Mutations in a minibinder against a Dermabacter head-to-tail adaptor

Target, the Dermabacter head-to-tail adaptor or one domain of it: MLFEVDDPDEVAAQLIRDYCGWHVAPVLEESIILDGNGEGRILLPSRRVLNVFEVQVHGEALAASEFEWSQDGVLKRVGGVWPDSYRSIRVTLEHGFDYAGVLADVARAIVARMNADPTGVIASQRAGTQSVSFRSGAFGGGGGGGLLSTERELLAPYKLTWGP

Starting binder: QSLAELAARFMEGRDEEFQALLRSLVERLAENGTFNPDDLSREQRIILQELNQFVYREAKAQGLSASATRRLLIEYYKILRDQ

All structures and binding effects here were computed, not measured, and may be mistaken.

Step 1. Relative to the starting binder, the first reference, isoleucine in place of Gln49 and phenylalanine in place of Tyr77 made a poorer predicted binder. Gln49, in the binder's third helix, had hydrogen-bonded to the target's Trp69 and to the backbone of Ala64 and Phe67, whereas Tyr77, in the fourth, only grazed target Asn51. The variant could not be placed reliably on the target. Isoleucine's side chain cannot form hydrogen bonds, making it the likelier cause, although the mutations were not separated.

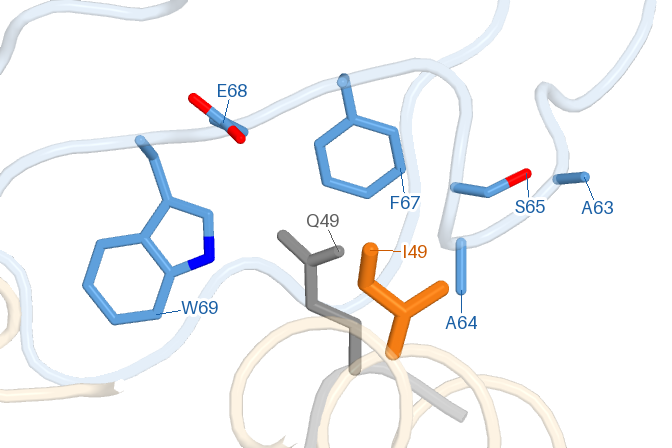
Isoleucine (orange) in place of Gln49 (gray), overlaid on the reference pose, with target residues including Ala64, Phe67 and Trp69 in blue. Here and below, any dashes link polar atoms that lie close in one sampled model; only those that persist from model to model count as bonds in the text.

Step 2. The variant with lysine in place of Arg45 was predicted to bind better than the reference, and replaced it. In the third helix, arginine had hardly reached the target's Glu68, but lysine packed against it and formed a salt bridge. Both residues are positive, so the gain probably came from how the slimmer lysine positioned its charge. Elsewhere, binder Arg42 and Gln53 gained hydrogen bonds to the target backbone, while Asn36 lost its hold on target Gln71.

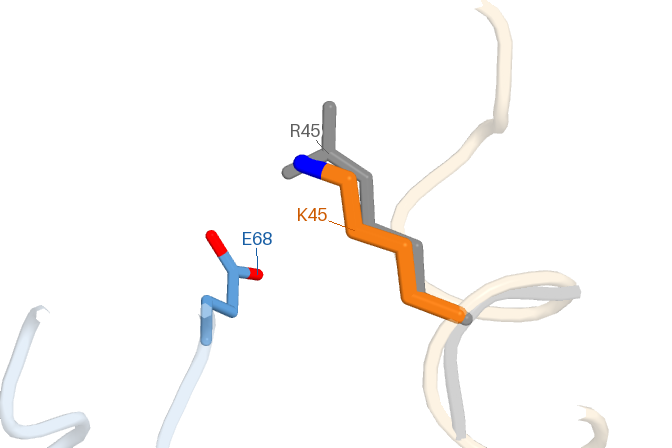
Lysine in place of Arg45, beside target Glu68.

Step 3. Phenylalanine in place of Arg42, arginine in place of Lys45 and histidine in place of Arg70 were together predicted to be highly detrimental to binding. In the reference, Arg42 and Lys45 formed salt bridges with target Glu68, and Arg70, in the fourth helix, with target Glu94. No dependable complex emerged. Phenylalanine is uncharged and histidine mostly so, and arginine had already fared worse at 45, so pairing with both glutamates may have suffered.

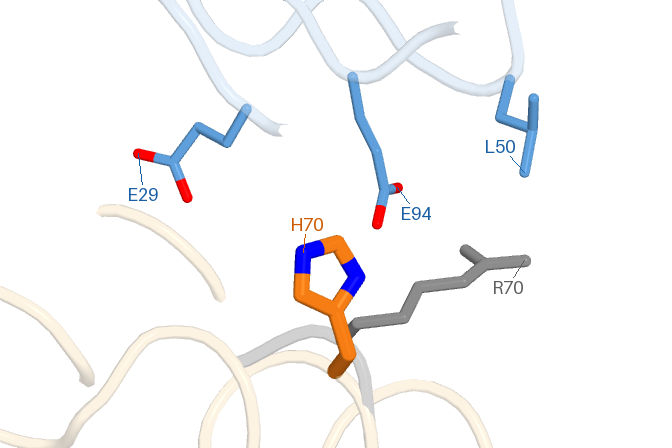
Histidine in place of Arg70, overlaid on the reference pose near target Glu29, Leu50 and Glu94.

Step 4. The model suggested that leucine in place of both Asn36 and Asp38, with histidine in place of Arg42, severely hindered recognition of the target. Asn36 and Asp38 lay in a binder loop that only brushed target Ser70 and Gln71. Arg42 did more, pairing with Glu68, hydrogen-bonding to the Ser65 backbone and resting against Val78. The variant's position was uncertain; shortening and neutralizing residue 42 was a plausible cause, though greasy side chains in a polar loop could also have contributed.

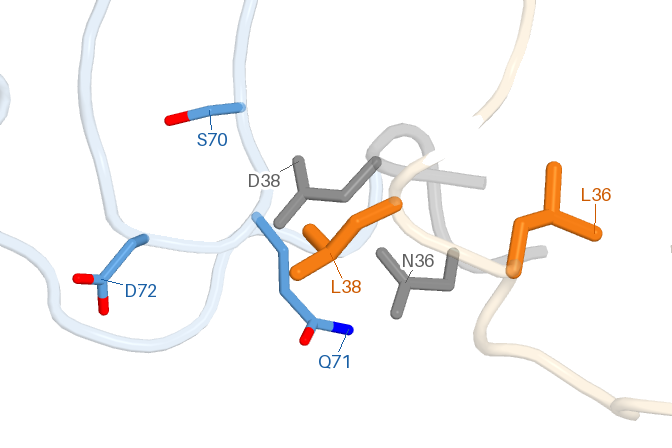
Leucines in place of Asn36 and Asp38, overlaid on the reference pose near target Ser70, Gln71 and Asp72.

Step 5. Computationally, the binder carrying lysine in place of Pro37 bound unfavorably compared with the reference. This loop proline had nestled against the target's Trp69, Ser70 and Gln71, and no trustworthy binding mode was found without it. Its compact ring probably both stiffened the loop and suited the flat face of tryptophan, roles that a flexible, charged chain would fill poorly.

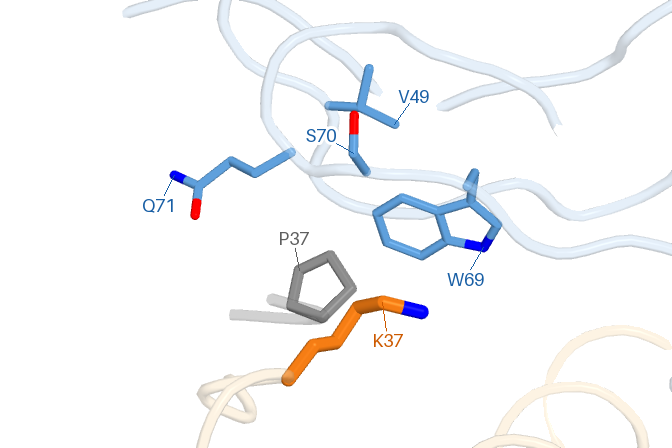
Lysine in place of Pro37, near target Trp69, Ser70 and Gln71.

Step 6. Introduced together, glutamate in place of Gln49, valine in place of Ala66 and histidine in place of Arg70 greatly compromised the predicted affinity. The variant's placement was unresolved. Glutamate matches glutamine in shape but cannot donate a hydrogen bond to a backbone carbonyl such as that of target Ala64. Valine added bulk where Ala66, in the fourth helix, met target Glu29, and histidine was unlikely to sustain the Glu94 salt bridge. Any of these could have mattered.

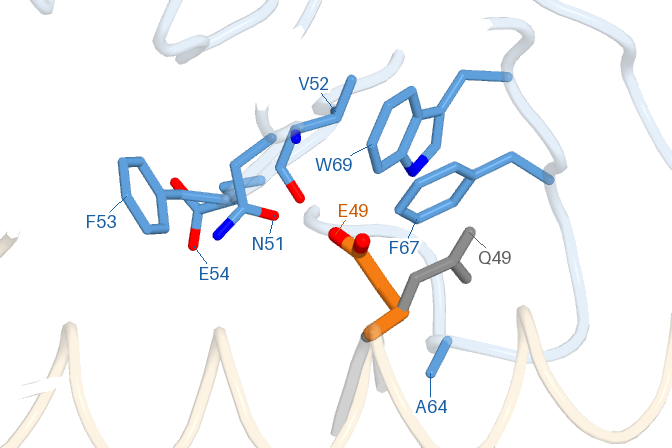
Glutamate in place of Gln49, overlaid on the reference pose near target Ala64, Phe67 and Trp69.

Step 7. Relative to the reference, methionine in place of Pro37 and histidine in place of Arg42 made a much poorer predicted binder. Proline's packing on target Trp69 and arginine's bridge to Glu68 were both at stake, and the model settled on no credible arrangement. Methionine is nonpolar but lacks proline's rigidity. Every variant lacking Arg42 had now fared far worse, which suggested a need for its reach and charge, although it was never mutated alone.

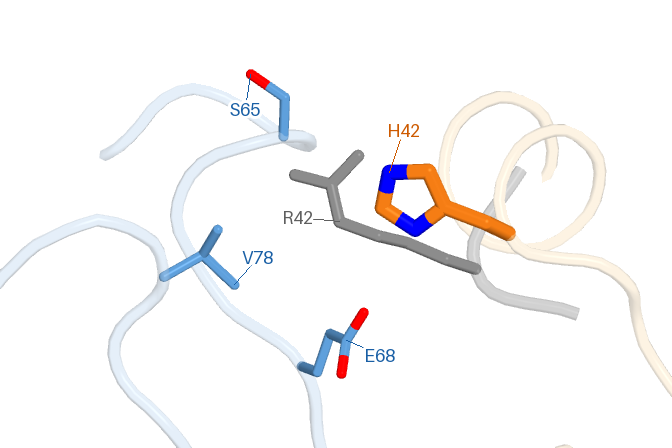
Histidine in place of Arg42, near target Ser65, Glu68 and Val78.

Step 8. The variant with asparagine in place of Gln49 and tryptophan in place of Tyr56 was predicted to bind far better, and became the reference. Asn49 retained the hydrogen bonds to target Trp69 and the Ala64 backbone, and recovered a bond to the Phe67 backbone and packing on Ala64, both seen in the starting binder. Further along the third helix, Tyr56 had touched target Phe53 and hydrogen-bonded to Glu29; Trp56 spread across Phe53, Glu54 and Thr92 and hydrogen-bonded to Glu54.

Binder Ile46 and Glu50 also gained packing on target Ala64, while Lys60 lost a salt bridge to Glu29. The shorter amide may have let the helix sit closer, and the larger ring may have covered the target's strands better, but their shares could not be separated.

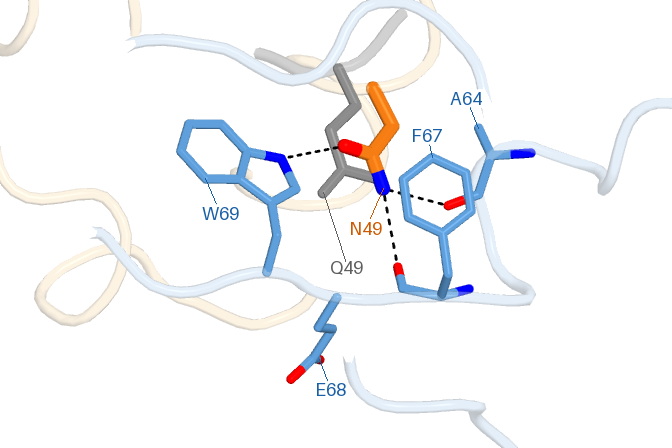
Asparagine in place of Gln49, with target Ala64, Phe67, Glu68 and Trp69.

Step 9. Leucine in place of Phe35, phenylalanine in place of Leu48 and phenylalanine in place of Tyr76 were together predicted to be beneficial for binding, and were carried forward. Residue 48, in the third helix, packed on target Trp69 before and after, and an aromatic ring may have fitted that surface better. In the loop, residue 35 lost a backbone hydrogen bond to target Gln71, though neighboring Asn36 gained packing there. Residue 76 had no consistent target contact in either form. These contacts did not clearly explain the gain.

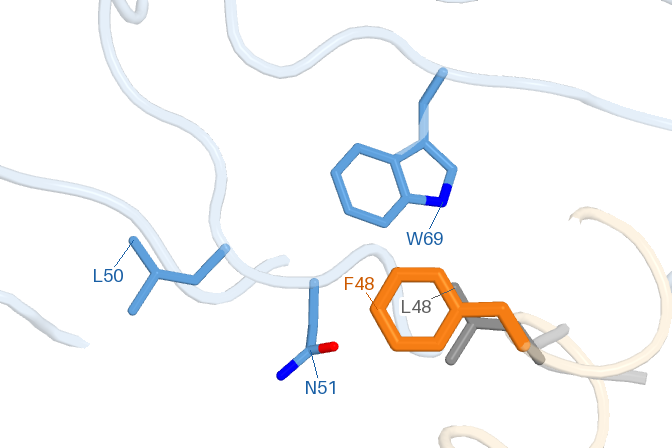
Phenylalanine in place of Leu48, with target Leu50, Asn51 and Trp69.

Step 10. The model suggested that aspartate in place of Asn49 and tyrosine in place of Arg70 strongly hindered recognition of the target. It offered no reliable structure of the complex. Aspartate kept asparagine's size but put a negative charge, with no hydrogen bond donor, beside the backbone of target Ala64 and Phe67. Tyrosine could not reproduce the salt bridge to Glu94. Either loss might have been enough.

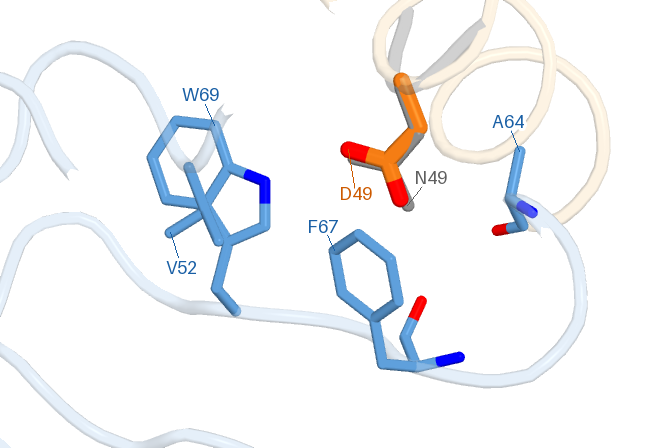
Aspartate in place of Asn49, overlaid on the reference pose near target Ala64, Phe67 and Trp69.

Step 11. Computationally, the binder carrying valine in place of Leu35 bound comparably to the reference, which was retained. Leucine had only skimmed target Gln71, and valine made no lasting contact with the target. This loop side chain apparently contributed little to the interface.

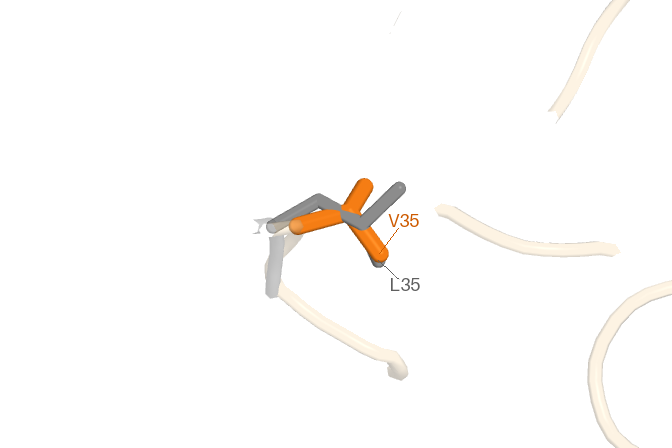
Valine in place of Leu35, with no target residue close enough to be drawn.

Step 12. Introduced together, leucine in place of Phe48, serine in place of Glu50 and leucine in place of Gln53 sharply reduced the predicted affinity. These third-helix residues had, respectively, packed on target Trp69, packed on Ala64 and hydrogen-bonded to the Phe53 backbone. The variant had no well-defined position. Leucine at 48 had been tolerated in earlier references, so suspicion fell more on the small serine and the loss of the amide at 53.

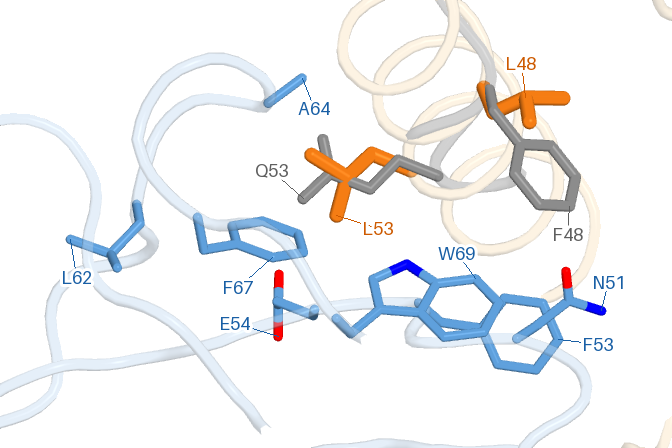
Leucines in place of Phe48 and Gln53, overlaid on the reference pose near target Phe53, Ala64 and Trp69.

Step 13. Relative to the reference, histidine in place of Phe48, leucine in place of Asn49 and tyrosine in place of Trp56 made a far poorer predicted binder, with no convincing fit to the target. Leucine resembles asparagine in outline but could not supply its hydrogen bonds to target Ala64, Phe67 and Trp69. The smaller, more polar rings at 48 and 56 may also have covered Trp69 and Phe53 less well.

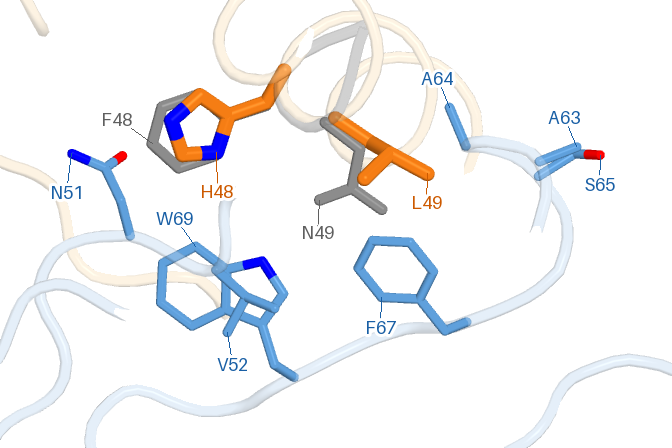
Histidine in place of Phe48 and leucine in place of Asn49, overlaid on the reference pose near target Ala64, Phe67 and Trp69.

Step 14. The variant with tyrosine in place of both Leu35 and Ile46 was predicted to bind much worse, and was dropped. Ile46, in the third helix, had fitted against the target's loop at Ala64 and Ser65. The binder now shifted position, leaving Tyr46 in glancing contact with target Trp162 and Tyr35 without a stable partner. Since position 35 had accommodated phenylalanine, leucine and valine, crowding at 46 seemed the likelier explanation.

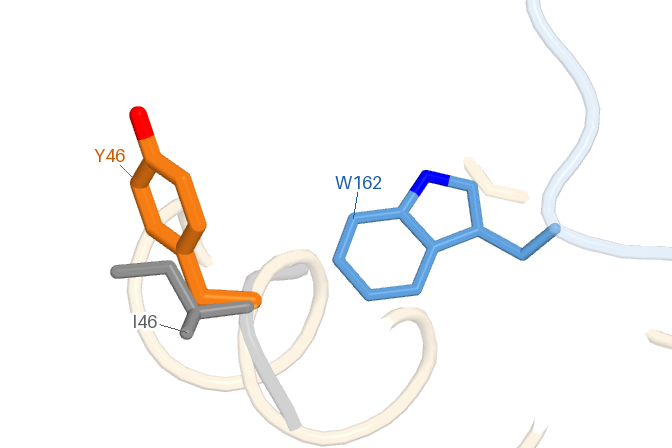
Tyrosine in place of Ile46, near target Trp162, with the reference binder overlaid on the new pose.

Step 15. Arginine in place of Phe48, glutamine in place of Asn49 and phenylalanine in place of Arg70 were together predicted to be very detrimental to binding. The complex could not be modelled with confidence. Glutamine had been workable at 49 earlier, so the likelier causes were the charge replacing a nonpolar ring against target Trp69 and the loss of the salt bridge to Glu94.

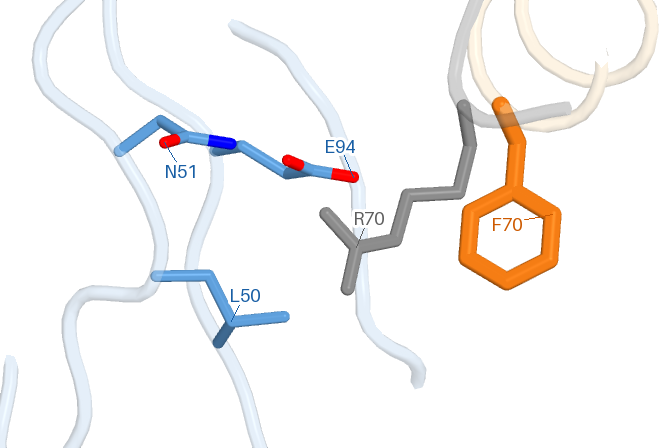
Phenylalanine in place of Arg70, overlaid on the reference pose near target Leu50, Asn51 and Glu94.

The best design was that of step 9, which carried Leu35, Lys45, Phe48, Asn49, Trp56 and Phe76. It had a confidently modelled interface and was predicted to bind far better than the starting binder.

Final binder: QSLAELAARFMEGRDEEFQALLRSLVERLAENGTLNPDDLSREQKIIFNELNQFVWREAKAQGLSASATRRLLIEFYKILRDQ

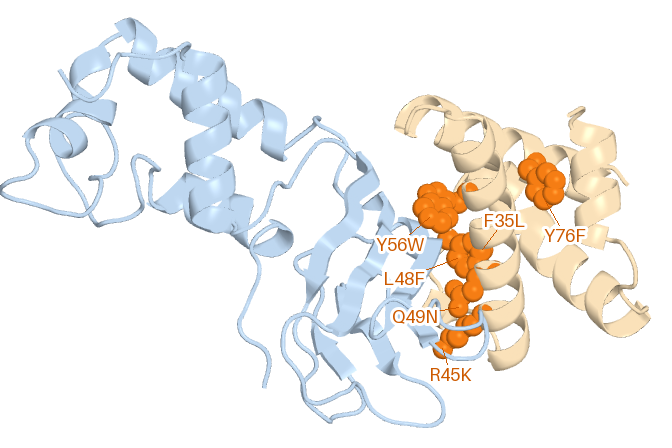
The final complex, with the target in pale blue, the binder in pale orange and side chains that differ from the start as orange spheres.

Overall, the predictions favored an interface carried by the binder's third helix. At its center, position 49 called for a neutral amide, asparagine in the best design, bonding to target Trp69 and the backbone of Ala64 and Phe67. Around it, they favored Pro37 and Phe48 against Trp69, a modestly sized Ile46 against Ala64 and Ser65, a polar Gln53 at the Phe53 backbone, and a broad Trp56 ring over Phe53, Glu54 and Thr92. Long, positive side chains suited the target's glutamates: Arg42 and Lys45 at Glu68, and Arg70 at Glu94.

The predictions argued against acidic or purely nonpolar residues at 49, uncharged rings at 42 or 70, flexible replacements for Pro37, polar residues at 48 and a bulky ring at 46. Most of these preferences were inferred from combined mutations; only the benefit of Lys45, the cost of Lys37 and the tolerance of Val35 were seen in isolation.